Side-chain edits to a minibinder against a cyanobacterial ABC transporter related protein

The surface covered by the binder was built around a target loop rich in aromatic residues, flanked by a short strand and by helices bearing small hydrophobic and basic side chains. The target was an ABC transporter related protein from Cyanobacteriota, possibly a single domain of it, and the binder was 67 residues long. All structures and binding outcomes described here were computed, not measured.

Target sequence: MTVQLLDRITHQYGSRLVLDEISLSVKPSQILCLMGPSGCGKTTLLNLLAGLVSPTAGKVAQSLSSVAYVFQEPCLFPWYTTVENIAIGLKAQGVNQTRRRQRARTLAEKVGLADATHLYPQQLSGGMKQRVNLARAFAINPSLLLLDEPFSSLDLGTRGQAQQLVMNWVTEHETTAILVTHDLAEAVLMADHLIVFSARPARMVYCWENEKPPQQRDAAYIYRILAQLQAVPEVAASFSLETPLSLF

Starting binder sequence: PSPVDIVPYRKEELLKEPRAYYKGERERLAREGKLTPAGAQRVQDGFDRVLKRINQYFHIYLMNAKR

Co-folded model of the target and the binder:
């Protein structure tokens, strides 16, 4: 059933109103995508959910017990190997070294890094670093997974693989995820629900529900839905500010 | 507003490994004759990014522990 995460959230930085009475709900074991113009407050919403910021008004209400945050920049710790980076959340939970290293190794294998477990970040490609970043978030088995433009710097092939890792995790572990993205195709692929925000201040201006489960979102479906959503004025307004004209 | 204020008592433990690593990076640049003002700033920027992320992660993990 639907779970309310935010109840009439208002947030200001100084005198600038950034979020204006935002209420946000999710269904368990689904991906909610948030889109909107650059700087509209989407990252502020994630920071509120993570507890990194306290709202000016309203309540952060959640029934989920643990939160993981995938920041846009992986920022792996360069003195740690792949396994050690994946394990930092388990270390914070007090899991002993033998057990946390074993779980981190298993996750490294699951995300396709079996041959890179001993490598340091400076020895990893951007795509490999992002998979470490995802595995690090997965390691604590969160009930709520927050992702802030997690694939924006990846090339096309690497991006698809990382996206699929998240989708598989959400399905297999019944995780709820909130994905901030500026890429409409990514939203159509990944989202069970999409919310589009206006800017300055942020208000919810369009809501969309994906009619197909993740396993049924093939290329023909995605293309058809993209055409439909690009025709929606609220989406087109957000899309035209962020989409390169040379794309397709 | 700074979420890092929630974990002031663990500051020295959080700083041990990053300080050692970035001190080593400065020393390496000096030995190679590359510790220019720009080189020193790049090391400092790296340290600042890592410290910010460490504080964010431990804040999130502490909130999780509170149930």

Initially, the binder's first helix placed Glu17, Pro18 and Tyr21 against the target's Pro78, Trp79 and Tyr80. Its second helix ran from the target's Phe77 past Phe71 and Arg136 to the strand holding Ser66 and Val67. Each design was compared with the parent, meaning the best design up to that point.

For E17D, the predicted binding outlook was strongly negative. Binder Glu17 had rested against the target's Trp79 and Tyr80 and hydrogen-bonded to Tyr80, whereas aspartate reached only Trp79. The charge was unchanged, so the likely problem was a side chain one carbon too short.

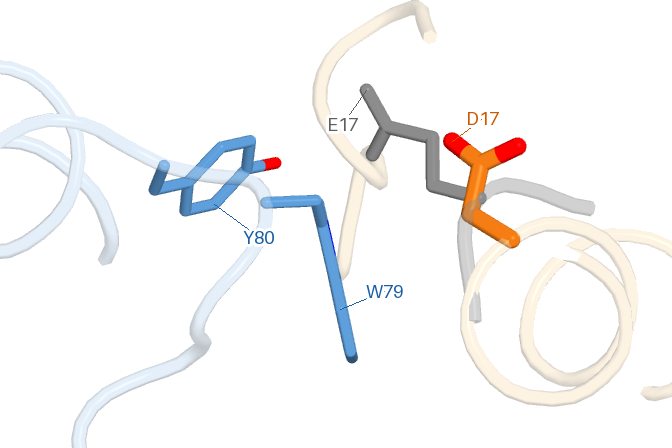
E17D beside target Trp79 and Tyr80, with the old side chain in gray, the new one in orange and target residues in blue. Throughout, dashed lines are the polar contacts of just the one model drawn; the discussion ignores those that don't recur across predictions.

Set against the parent, N64F was predicted to bind far more weakly. Binder Asn64 had touched target Ser66 and hydrogen-bonded to the backbone of Val67. Phenylalanine, whose ring cannot make that bond, lay instead against the target's Gly89, Arg136, Ala137 and Ile140. The binder moved, and its Glu17, Tyr21 and Val50 each lost a contact with the aromatic loop, suggesting that the ring fitted only at the expense of the wider interface.

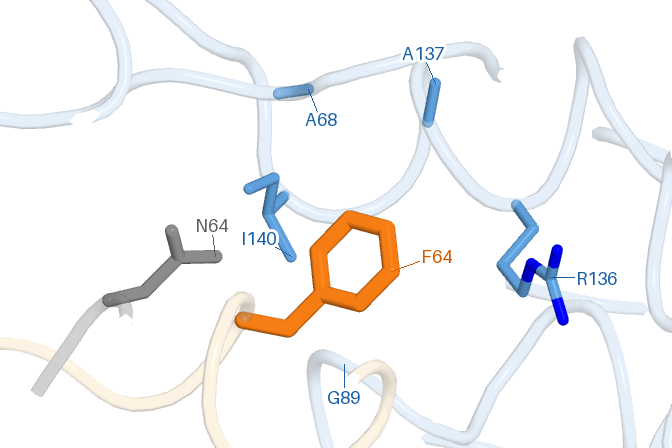
N64F with the old binder laid onto the new pose, near target Gly89, Arg136, Ala137 and Ile140.

The predicted affinity of Y57D came out even with the parent's. Tyr57, in the binder's second helix, had contacted target Phe71 and Arg136 and hydrogen-bonded to the latter. Aspartate only grazed the target's Phe71 and Phe77, while binder Arg53 and Tyr61 found new backbone hydrogen bonds. The tyrosine apparently contributed little net benefit.

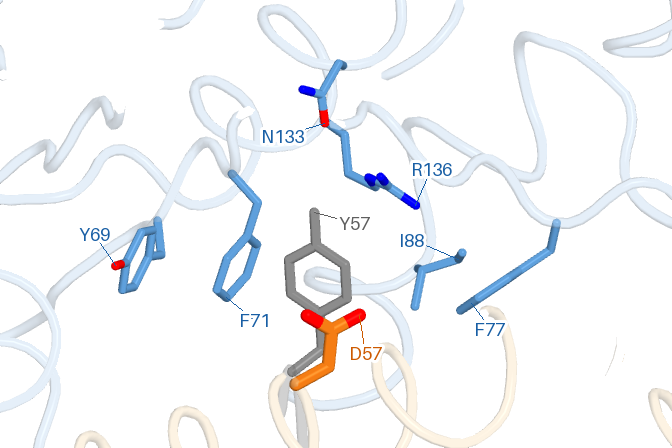
Y57D among target Phe71, Phe77 and Arg136.

P3F had a neutral outlook for predicted binding. Neither proline nor phenylalanine at this position near the binder's amino terminus stayed in contact with the target, so the added ring had no evident partner.

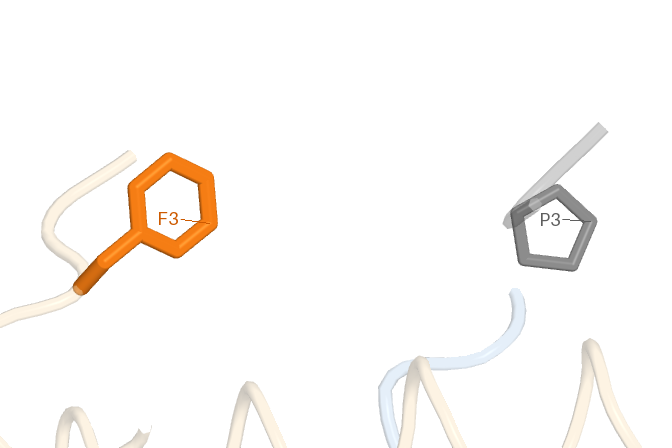
P3F with the old binder laid onto the new pose and no target residue near enough to draw.

The modelled binding of I54K was indistinguishable from the parent's. Binder Ile54 had lain against target Phe77 and Trp79, and lysine kept neither contact. The binder settled differently, its Val50 leaving the same rings while its Tyr22 met target Trp79 and its Asn55 met target Leu52. These new contacts may have offset the losses.

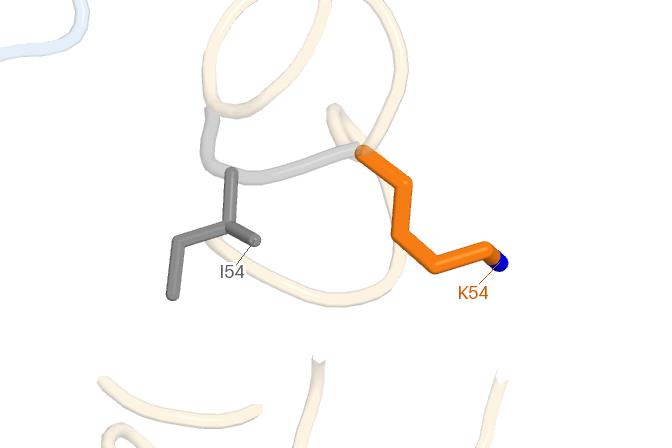
I54K with the old binder laid onto the new pose and no target residue within drawing range.

The computed affinity of Y22M fell far behind the parent's. Tyr22, in the binder's first helix, had only brushed target Pro78 and Trp79, and methionine made no lasting contact. So small a change at the interface did not explain the loss, although the ring may have supported the binder's own fold.

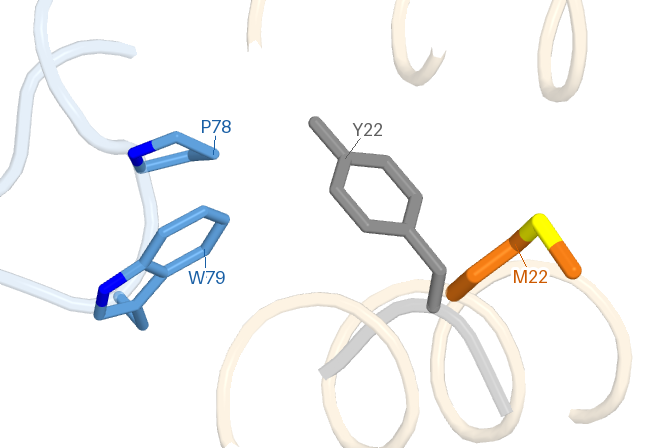
Y22M near target Pro78 and Trp79.

For R53Q, the predicted outlook was strongly negative. Binder Arg53 had lain along target Phe71 and Cys75 and hydrogen-bonded to the backbone of Glu73. Glutamine kept both packing contacts and added target Phe77, but lacked the hydrogen bond. That bond may have mattered in this parent, though one substitution could not establish a general need for arginine.

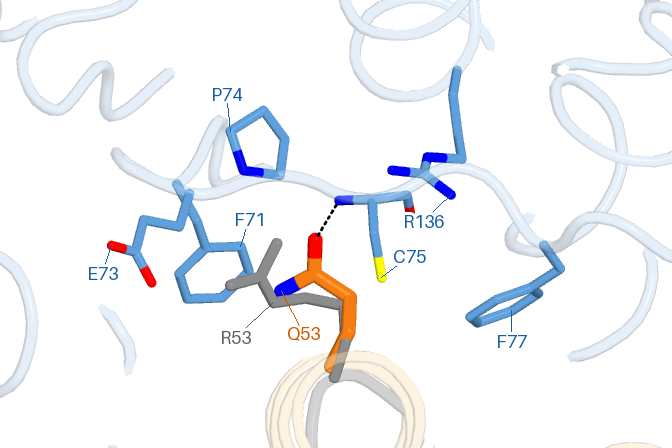
R53Q beside target Phe71, Glu73, Cys75 and Phe77.

Compared with the parent, Y57L was predicted to bind better. Leucine retained the tyrosine's contacts with target Phe71 and Arg136 without the hydrogen bond, and binder Phe58 and Arg67 gained contacts with target Ile88 and Leu64, respectively. A compact hydrophobic side chain plausibly let the helix seat more closely while keeping the packing that aspartate had given up. This design became the parent.

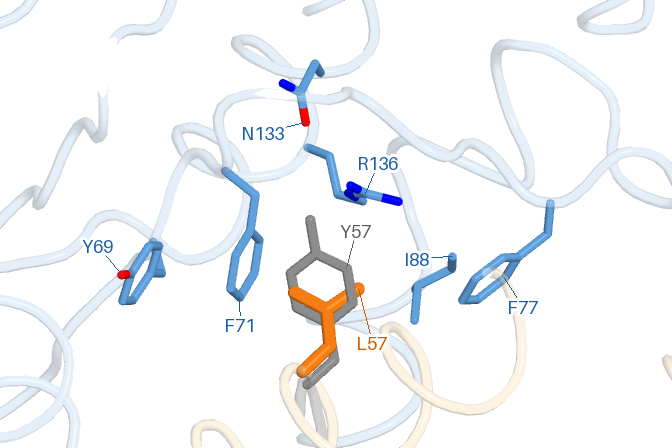
Y57L among target Phe71, Phe77, Ile88 and Arg136.

The predicted affinity of R53H/Y61N/R67K came out far behind. Binder His53 kept target Phe71 and Cys75 but lost Phe77 and the bond to the Glu73 backbone. Binder Asn61 touched only Ala92 of the target patch formed by Ile88, Gly89 and Ala92, and the terminal Lys67 kept target Ser65 but not Leu64. Contacts thinned at all three sites, so no single edit could be blamed.

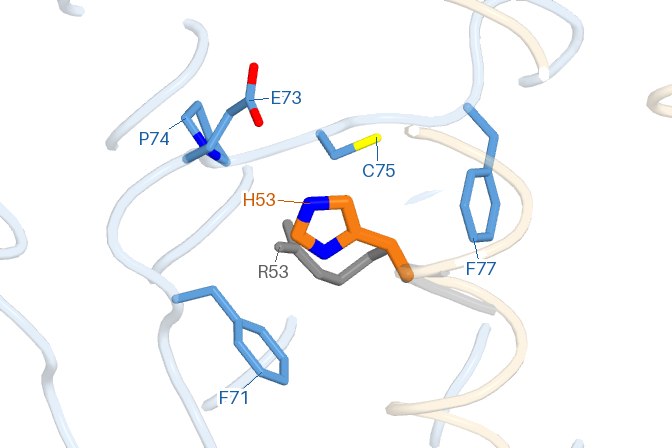
R53H beside target Phe71, Glu73, Cys75 and Phe77.

E17N/R49I/R53K had a strongly negative predicted outlook. The edits replaced two binder side chains that had hydrogen-bonded to the target, Glu17 and Arg53, along with Arg49, which had skimmed target Glu73 and Cys75. The complex could not be modelled reliably, leaving the new contacts unknown. Shortening residue 17 had been costly before and may have contributed again.

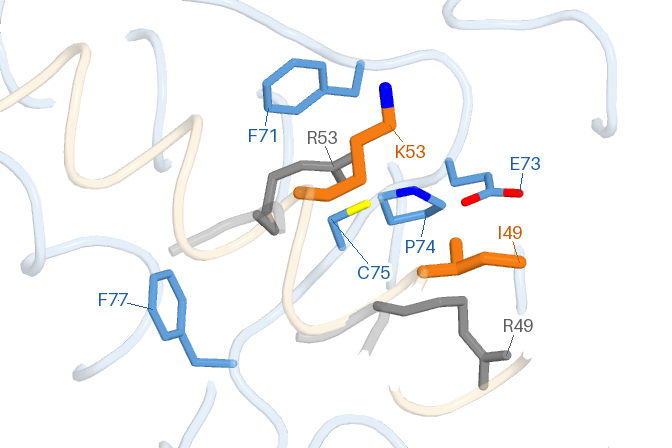
R53K and R49I near target Phe71, Glu73 and Cys75.

Set against the parent, A38K showed no difference in predicted binding. This position in the binder's second helix stayed clear of the target with either side chain. A hydrogen bond appeared elsewhere, between binder Tyr9 and target Lys91, without evident benefit.

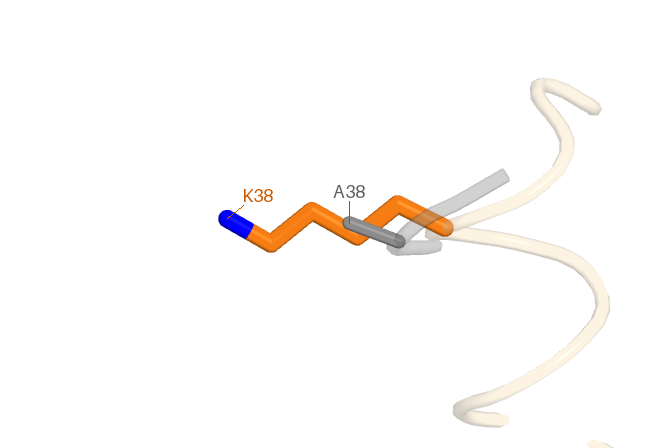
A38K, with no target residue close enough to be shown.

The modelled affinity of Y61A came out ahead of the parent's. Binder Tyr61 had covered target Ile88, Gly89 and Ala92, whereas alanine just reached Ala92. The binder's Ile54, Leu57 and Phe58 also lost contacts, but in its first helix Leu14 met target Tyr80 and Glu17 hydrogen-bonded to target Trp79. The gain may therefore have come from a better fit of that helix. The new parent carried Y57L/Y61A.

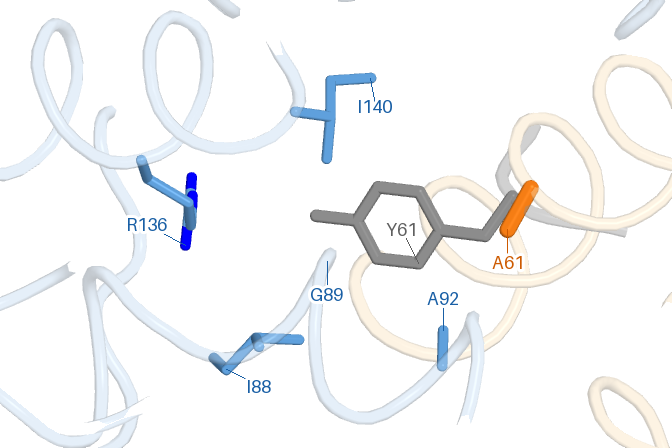
Y61A facing target Ile88, Gly89 and Ala92.

For R10V, the predicted binding outlook was neutral. Arg10, in the binder's first helix, had touched target Ala92 while lying near the similarly charged Arg100. Valine removed that pairing and contacted target Lys91 and Ala92, but a salt bridge from binder Glu17 to Lys91 disappeared. The effects may have cancelled.

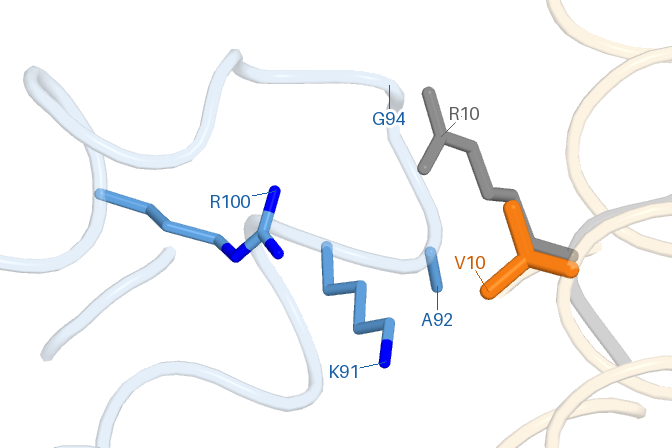
R10V near target Lys91, Ala92 and Arg100.

Relative to the parent, L14I/A61S/N64S was predicted to bind much less well. Binder Ser64 preserved the asparagine's contacts, including the bond to the target's Val67 backbone, and Ser61 met target Gly89 and hydrogen-bonded to Gln93 through the backbone. However, binder Ile14 lost the leucine's contact with target Tyr80, and Glu17 lost its bond to target Trp79. Loosening of the first helix was a plausible cause, although the edits were not separated.

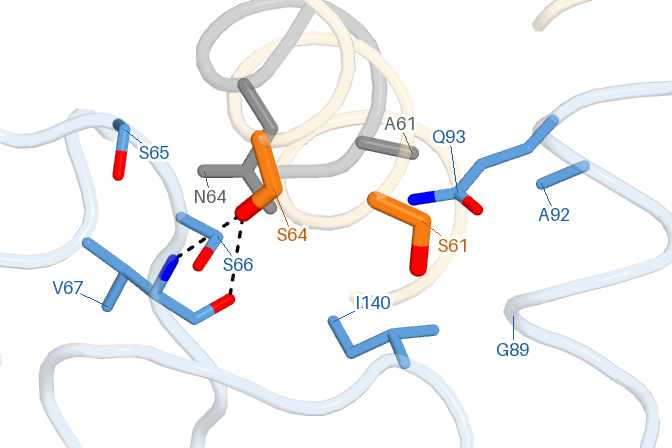
N64S and A61S beside target Ser66, Val67, Gly89 and Gln93.

The computed affinity of Y22I/R53Y/R67L trailed far behind the parent's. Binder Arg53 had hydrogen-bonded to the backbone of target Glu73 and Pro74, Arg67 had touched target Leu64 and Ser65, and Tyr22 had bordered the aromatic loop. No dependable arrangement of the complex emerged. Edits at binder positions 22 and 53 had each been costly alone, but their shares here were unknown.

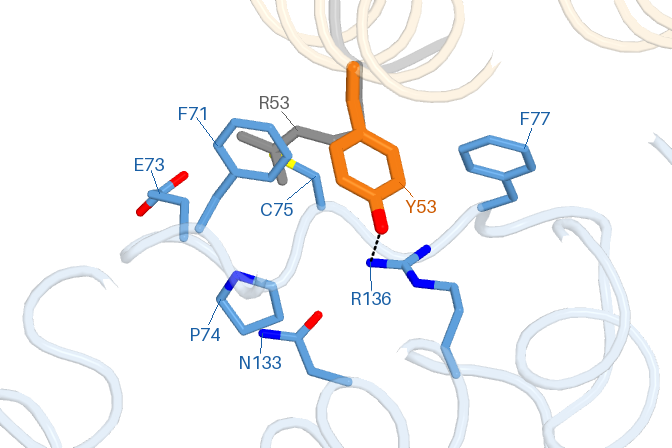
R53Y near target Phe71, Glu73, Pro74 and Cys75.

P8R/P18L/A61Y had a positive outlook for predicted binding. Binder Arg8, like the proline before it, stayed off the target, and Leu18 kept the contact with target Trp79. The restored Tyr61 covered target Ile88, Gly89, Ala92 and Ile140. Elsewhere, binder Leu14 reached target Phe77, and Glu13 replaced Glu17 in the salt bridge to target Lys91. Removing two prolines may have steadied the first helix and allowed both helices to fit well, but no edit could be credited alone. The parent now carried P8R/P18L/Y57L.

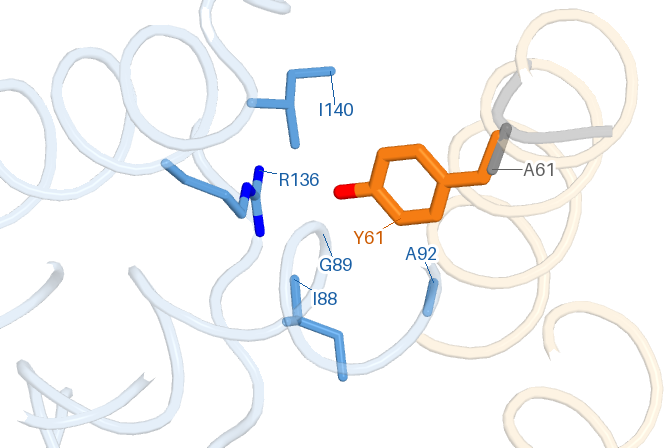
A61Y facing target Ile88, Gly89, Ala92 and Ile140.

Set against this parent, R10E/E13A/R53A was indistinguishable in predicted binding. Binder Glu10 replaced a positive charge near target Lys91 and Arg100 and formed a salt bridge to Lys91, while Ala13 gave up that role. Binder Ala53 kept only target Cys75, losing Phe71 and both backbone bonds, but it also removed a positive charge near target Arg136. Better charge matching may have balanced the lost contacts, and Arg53 was evidently dispensable in this combination.

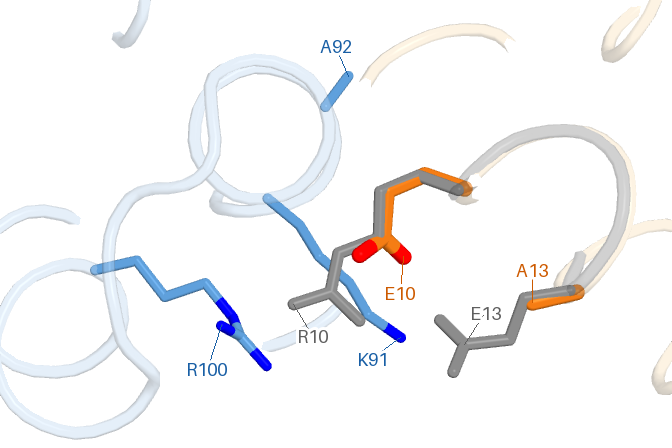
R10E and E13A near target Lys91, Ala92 and Arg100.

The predicted affinity of V4A came out level with the parent's. Neither side chain at this position near the start of the binder engaged the target, consistent with the lack of effect.

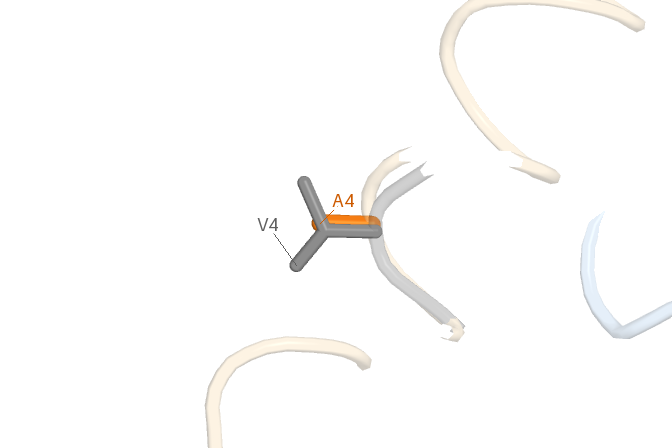
V4A, with no target residue near enough to draw.

The best design overall carried P8R/P18L/Y57L. It was predicted to bind far better than the starting design, and its interface was modelled with confidence.

Final binder sequence: PSPVDIVRYRKEELLKELRAYYKGERERLAREGKLTPAGAQRVQDGFDRVLKRINQLFHIYLMNAKR

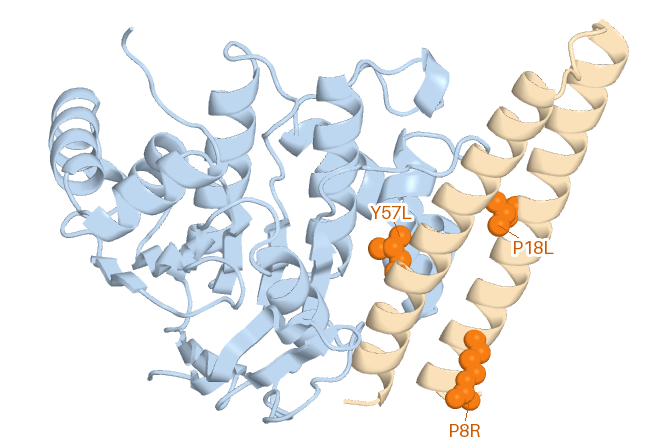
The final complex, with the target in pale blue, the binder in pale orange and side chains differing from the start as orange spheres.

Taken together, the predictions favored hydrophobic cover for the target's Phe77, Pro78, Trp79 and Tyr80, supplied by the binder's Leu14, Leu18, Tyr21, Val50 and Ile54, although Ile54 was replaceable. They also favored glutamate at binder position 17, long enough to hydrogen-bond to target Tyr80, and leucine over tyrosine or aspartate at position 57, against target Phe71 and Arg136. The target patch around Ile88 and Ala92 accepted binder Phe58 and Tyr61, but the value of that tyrosine depended on the rest of the sequence. At the far end, binder Ile60 covered target Leu52 and Tyr69, and the small polar Asn64 bonded to the target's strand backbone.

The predictions argued against shortening binder Glu17, placing a bulky ring at position 64 or replacing Tyr22, despite its marginal contact. Arginine was the safest choice at binder position 53, where it reached the backbone of the target loop, and its loss was tolerated only as alanine alongside R10E/E13A. An acidic partner for target Lys91 could sit at binder position 10 or 13, while single edits away from the interface, at positions 3, 4 and 38, offered no predicted gain.